# Nanobody design against a bacterial toxin 28 domain-containing protein

The target is a bacterial toxin 28 domain-containing protein from the Terrabacteria group.

Target sequence: MKNQQLVATKAVDKVDDVTNVNDPYNIAKQGGKHSGFYNEYAKKPDSQIRKGIESINKQISEHQKKIEAPQKFIPDFDNLDPRQQKALPDKWQSGINRQSEQKTISSSAKLIS

Starting nanobody (both chains are numbered sequentially): QVQLVESGGGLVQAGGSLRLSCAASGRTSSIDVIGWFRQAPGKERDIVAAINTLANVTYYADSVKGRFTISRDNAKNTVYLQMNSLKPEDTAVYYCNALSTDPVTGRVYDSWGQGTQVTVSS

Computed backbone of the complex, before any changes:
């Protein structure tokens, strides 16, 4: 536990020596968040990386549409408990955030490799 | 959908500097990654430096770290490569490249400039 926290802190410090502390590609490459995705995906042929990026783009777009007009996707949305009316869009946004990080990793790997 | 035009290449002595420009036009908001590749005679085209606009993060090939700086001026839709401490080994045609997402279809596509020659004499 202590060593894992220290490693994460040092990885952030190393990222601070780069131009952007929100660098999902280098974080994943150095064993941090999304490292499993990086290790599996970044070594694939360009065509598979491209198809993966296109799949991510589609999923982001679908979540964005749900956030913009949830009543089109959940017919009784306006009658849900107010806590669910907040929680569902928050969950869709969390998915977009995760997928955007994976897109950064995939698109960087395609150009750099 | 995205057009790229490089400029700023030329002949320079070793130890000198050049600044390359890549002017982007068209659907520039669709650009996910933009950067520079180079190709020396008889060699494959290699990455030099890139900006991932999704996270606003820069990448450099090991051979150019500390000497080259990539930067972007969003108001001008232009990406720059400042090349300092140039070596004869940096002699190549430098190409601008962009990886983009079509906002309607989600398809991913590349755009390439025509290249600009950089020649470093000893």
């Amino acid at each position: 536990m202590k060593n894992q926290q220290l490693v994460a802190t040092k990885a952030v410090d190393k990222v601070d020596d780069v131009t952007n502390v929100n660098d999902p590609y280098n974080i994943a490459k150095q064993g941090g968040k999304h490292s499993g995705f990086y290790n599996e995906y970044a070594k694939k042929p360009d065509s598979q990386i491209r198809k993966g990026i296109e799949s991510i783009n589609k999923q982001i777009s679908e979540h964005q549409k749900k956030i913009e007009a949830p009543q089109k996707f959940i017919p009784d949305f306006d009658n849900l408990d107010p806590r669910q009316q907040k929680a569902l869009p928050d969950k869709w946004q969390s998915g977009i955030n995760r997928q955007s990080e994976q897109k950064t990793i995939s698109s960087s790997a395609k150009l750099i490799s | 959908q995205v057009q790229l035009v490089e400029s700023g290449g030329g002949l320079v002595q070793a130890g000198g500097s050049l600044r390359l420009s890549c002017a982007a036009s068209g659907r520039t908001s669709s650009i996910d990654v933009i950067g520079w590749f180079r190709q020396a005679p008889g060699k494959e085209r290699d990455i030099v430096a890139a900006i991932n606009t999704l996270a606003n993060v820069t990448y450099y090939a090991d051979s150019v770290k500390g000497r080259f700086t990539i930067s972007r001026d969003n108001a001008k839709n232009t990406v720059y490569l400042q090349m300092n401490s140039l070596k004869p080994e940096d002699t190549a045609v430098y190409y601008c490249n962009a990886l983009s997402t079509d906002p309607v279809t989600g398809r991913v596509y590349d755009s390439w400039g025509q290249g600009t020659q950089v020649t470093v004499s000893s």

All structures and effects on binding described here come from computation, and none is measured.

## CDR3 position 108 and CDR2 position 55

The first candidate, V108Y, has lower predicted affinity than the starting design. The binder's Val108 packs against target Arg50, Ile53 and Glu54, and its backbone hydrogen-bonds to Arg50 and Glu54. Tyrosine yields no reliable binding pose, perhaps because its ring fits poorly where the backbone lies so close to the target.

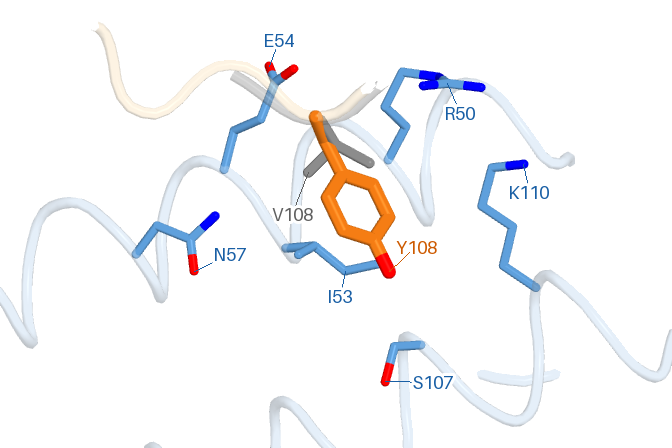
V108Y laid onto the earlier pose near target Arg50, Ile53 and Glu54, with the old side chain gray, the new one orange and target residues blue. Throughout, dashed lines are the polar contacts of just the one model drawn; the description keeps to bonds found in a majority of the models.

With A55T, the modelled interface deteriorates sharply. The binder's Ala55 only grazes target Asn20, Asn22, Pro24 and Thr104. Threonine adds a branch and a hydroxyl, and the complex can no longer be placed with confidence.

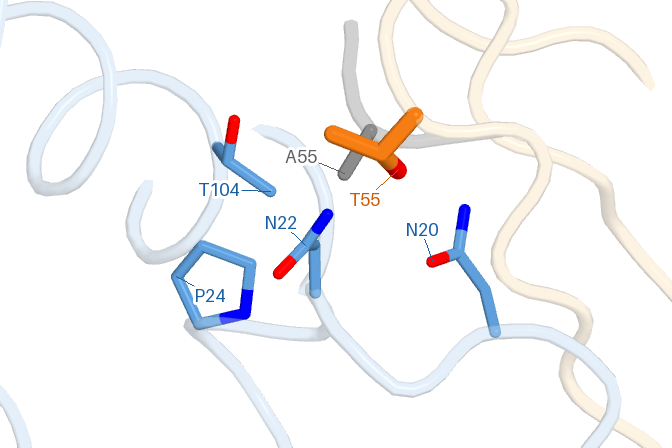
A55T laid onto the earlier pose, beside target Asn20, Asn22, Pro24 and Thr104.

V108Q makes predicted affinity much lower. Flexible, polar glutamine leaves the pose uncertain, as tyrosine did. Both results suggest that compact, nonpolar valine suits the patch around target Ile53.

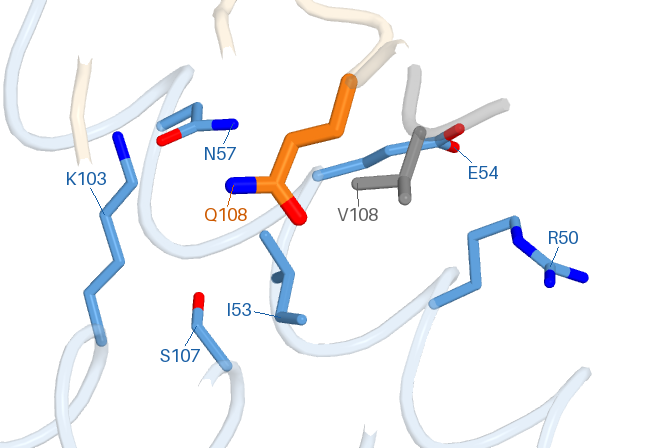
V108Q near target Arg50, Ile53 and Glu54.

The modelled interface also deteriorates with A55S, and no dependable pose emerges. Serine and threonine both carry a hydroxyl, which may give up water here without finding a good partner. The starting design remains the best so far.

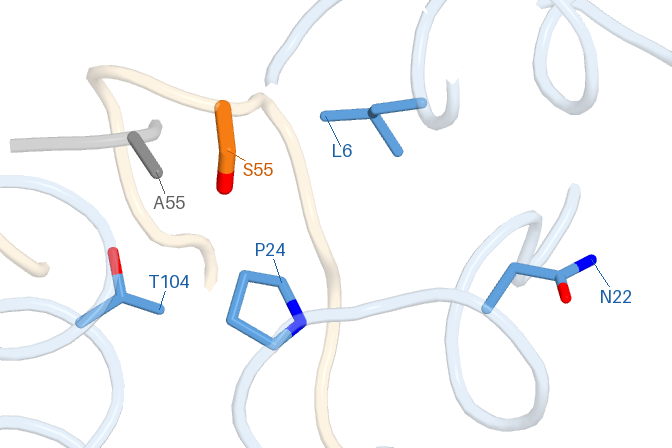
A55S near target Asn22, Pro24 and Thr104.

## CDR3 positions 106 and 107, and CDR1

G106Q gives higher predicted affinity. The binder's Gly106 offers only a backbone hydrogen bond to target Asn57. Glutamine keeps that bond and lays its side chain against target Asn57, Lys58 and Ser61, while binder Arg107 begins packing on target Glu54. A long, neutral, polar side chain plausibly suits this hydrophilic helix face. The change is carried forward.

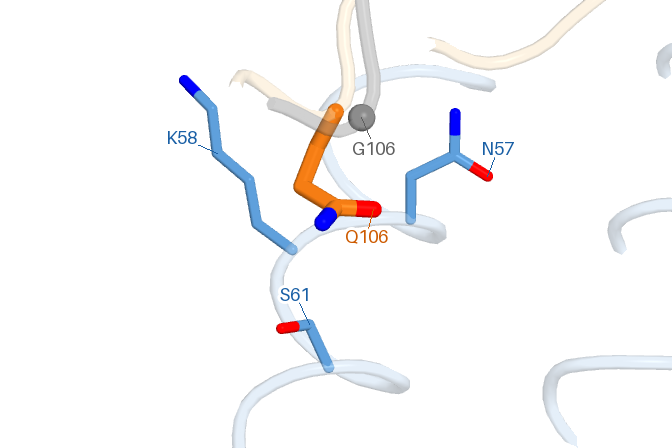
G106Q beside target Asn57, Lys58 and Ser61.

S29D, in CDR1, leaves predicted affinity about the same. The pose moves, but neither serine nor aspartate keeps a steady contact with the target, so the added charge has no evident partner. Serine stays.

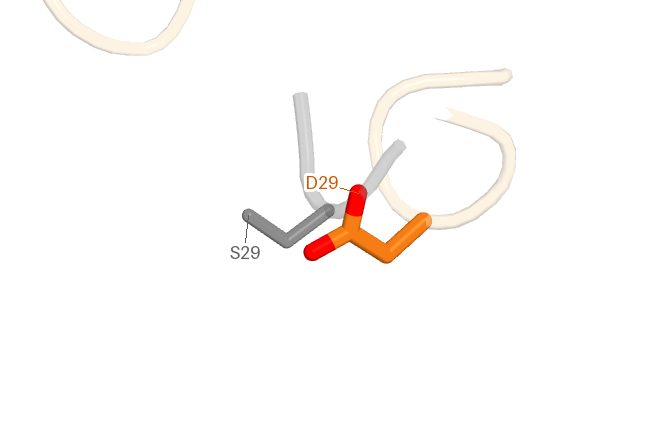
S29D, with no target residue close enough to be drawn.

The modelled interface holds level with Q106N. Asparagine, one carbon shorter, retains the backbone bond to target Asn57 and the packing on Asn57 and Lys58, but misses Ser61. That last contact appears dispensable, although the best design so far keeps glutamine.

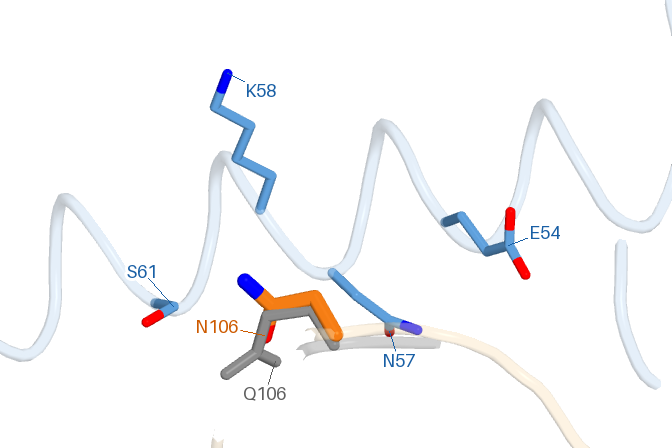
Q106N near target Asn57, Lys58 and Ser61.

R107Y makes little difference to predicted affinity. Tyrosine packs on target Glu54 as arginine does, but the pose shifts. CDR2 gains contacts with target Asp23, Tyr25 and Asn26, while binder Asn52 loses its hydrogen bonds to target Ser107 and Ser108, and binder Leu54 leaves target Lys103. Gains and losses may cancel, and arginine is retained.

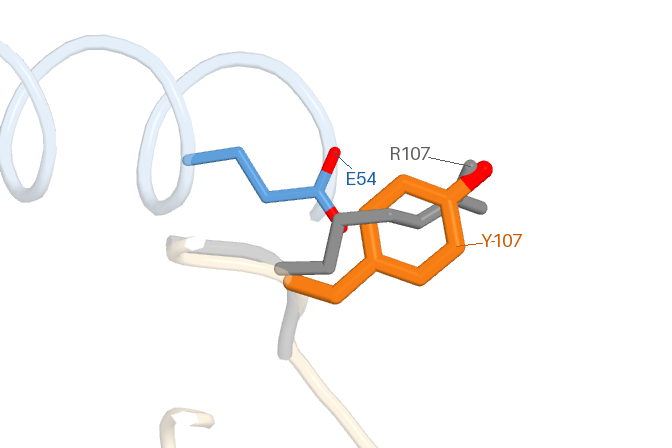
R107Y beside target Glu54.

## CDR2 positions 53 to 57

Predicted affinity is lower with A55L. Leucine turns alanine's glancing contacts into packing on target Pro24 and Glu101, and binder Asp32 gains packing on target Lys103. However, the binder moves and its Asn52 loses the bonds to target Ser107 and Ser108. R107Y loses those bonds without a net penalty, so they may be only part of the explanation.

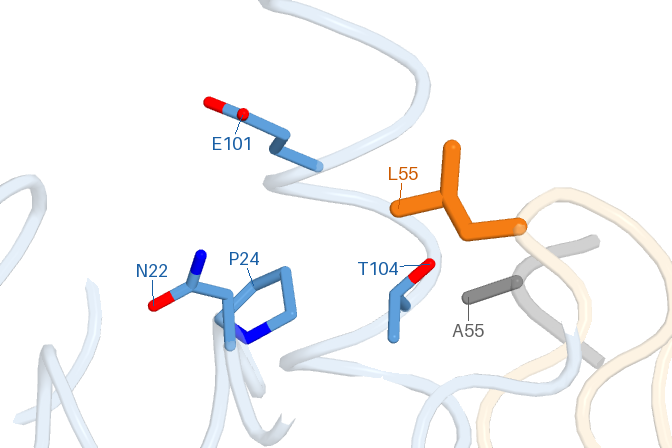
A55L among target Asn22, Pro24, Glu101 and Thr104.

With V57N, the modelled interface improves. The binder's Val57 packs on target Asp23; asparagine preserves that contact and adds a hydrogen bond to target Ser108, something valine's side chain cannot do. In the adjusted pose, binder Arg107 also forms a salt bridge with target Glu54. Either new interaction could contribute, and this candidate becomes the best design so far.

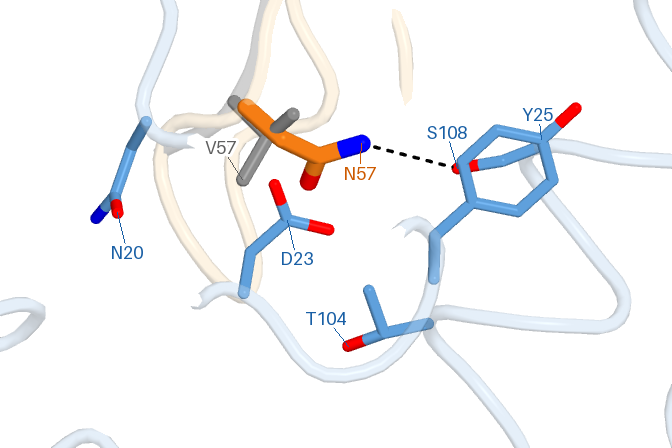
V57N near target Asp23 and Ser108, with the old binder laid onto the new pose.

T53D results in much lower predicted affinity. The binder's Thr53 has no stable target contact, whereas aspartate packs on target Met1 and hydrogen-bonds to the backbone of Lys2. The pose shifts and binder Ile47 reaches target Leu111, but two hydrogen bonds disappear: binder Asn52 to target Ser107, and binder Asn57 to target Ser108. Contacts with a probably mobile chain end seem a poor trade for bonds to the helix.

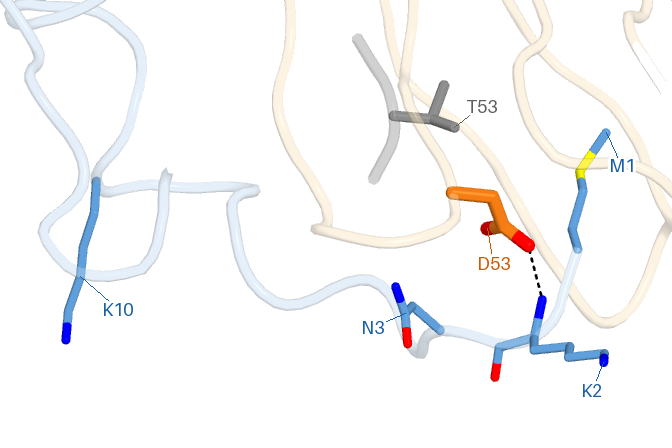
T53D near target Met1, Lys2, Asn3 and Lys10.

The modelled interface deteriorates greatly with L54P. The binder's Leu54 rests against target Lys103 and Thr104, and no trustworthy pose is found without it. Proline has less reach, lacks a backbone NH and restricts loop shape, any of which could unsettle CDR2.

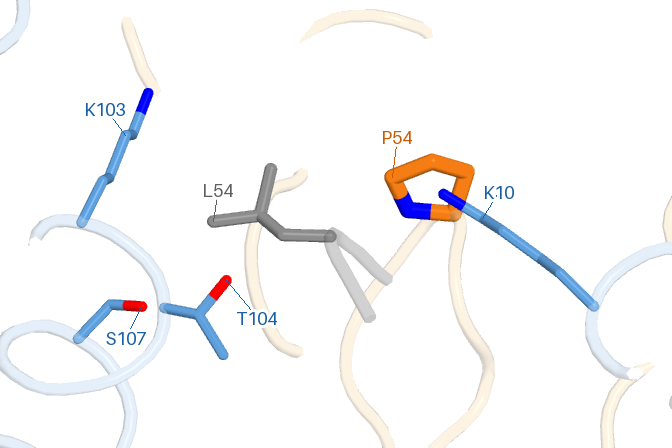
L54P laid onto the earlier pose, near target Lys103, Thr104 and Ser107.

For N56D, predicted affinity is lower. Neither residue at this binder position touches the target consistently, and the only new contact is binder Ile47 packing on target Leu111. The contacts do not explain the decline.

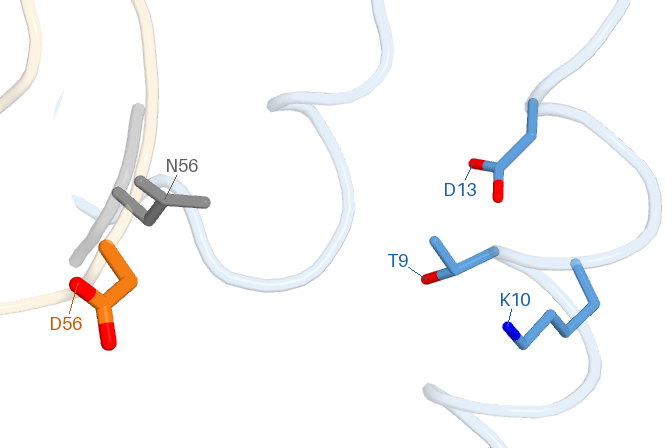
N56D near target Thr9, Lys10 and Asp13.

A55F leaves the modelled interface about as good as before. The ring packs on target Pro24, Ser100, Glu101 and Thr104. As the pose shifts, binder Asp32, Asn52 and Leu99 gain packing on target Lys103, Thr104 and Ser107, respectively. Bulk can evidently be accommodated, at least in this version of the binder, but the extra contacts bring no net gain and alanine stays.

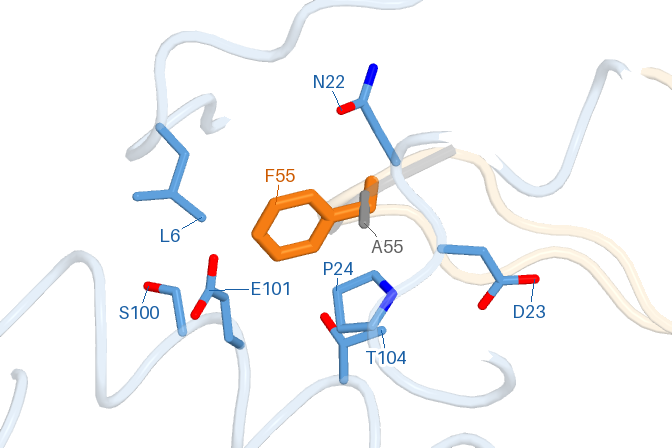
A55F among target Pro24, Ser100, Glu101 and Thr104.

## CDR3 position 106 and CDR2 position 59

Restoring glycine with Q106G makes predicted affinity far lower. The side chain that packs on target Asn57, Lys58 and Ser61 is gone, and the pose becomes uncertain. Since asparagine is tolerated, the benefit may come from covering target Asn57 and Lys58, or from a less flexible loop.

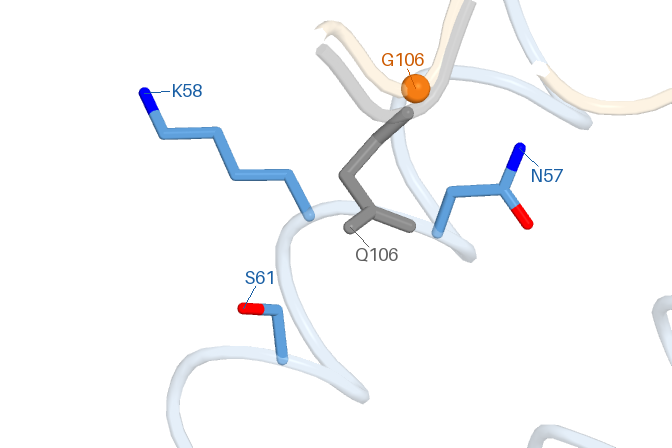
Q106G beside target Asn57, Lys58 and Ser61.

With Y59V, the modelled interface improves greatly. The binder's Tyr59 packs only on target Ile112, whereas the smaller valine contacts Tyr25, Leu111 and Ile112. The pose shifts, bringing binder framework residue Ile47 onto target Leu111, while binder Thr101 loses its packing on target Asn57. Removing the ring probably lets the binder settle more snugly on this hydrophobic patch. The change is kept.

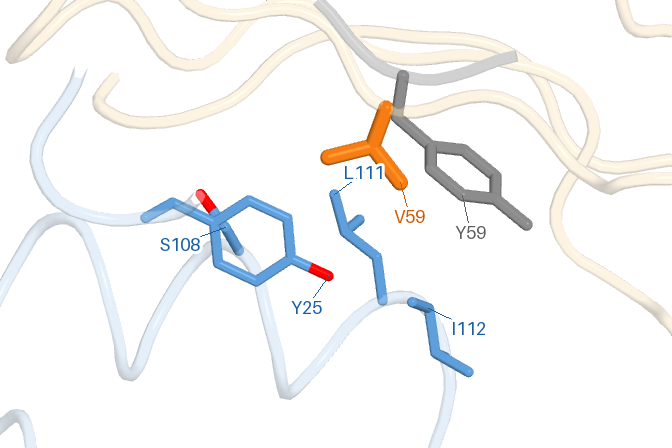
Y59V near target Tyr25, Leu111 and Ile112.

## The complete interface

The best design overall combines G106Q, V57N and Y59V. Its interface is confidently modelled, and its predicted affinity is much higher than the starting design's.

Final sequence: QVQLVESGGGLVQAGGSLRLSCAASGRTSSIDVIGWFRQAPGKERDIVAAINTLANNTVYADSVKGRFTISRDNAKNTVYLQMNSLKPEDTAVYYCNALSTDPVTQRVYDSWGQGTQVTVSS

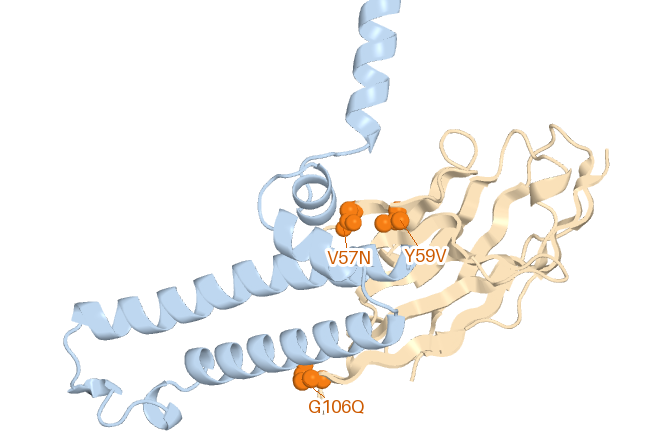
The final complex, with the target pale blue, the binder pale orange and the changed side chains as orange spheres.

The predictions favor nonpolar cover for target Leu111, supplied by binder Val33, Phe37, Ile47, Ala50 and Val59. At binder position 59, compact valine is preferred to tyrosine and also meets target Tyr25 and Ile112.

Beside that patch, they favor short polar side chains: binder Asn52 bonds to target Ser107, Ser108 and the Thr104 backbone, and binder Asn57 bonds to target Ser108. Binder Leu54 packs on target Lys103 and Thr104, while binder Asp32 forms a salt bridge with that lysine.

Along the target helix from Arg50 to Ser61, the models prefer valine at binder position 108 and an amide side chain at 106. Binder Arg107 and Asp110 pair with target Glu54 and Arg50, respectively, and binder Thr101 hydrogen-bonds to target Asn57 and Lys103.

In the binder, the predictions disfavor tyrosine or glutamine at 108, glycine at 106, proline at 54, aspartate at 53 or 56, and serine, threonine or leucine at 55. They favor added contacts mainly when the existing hydrogen bonds to target Ser107 and Ser108 survive.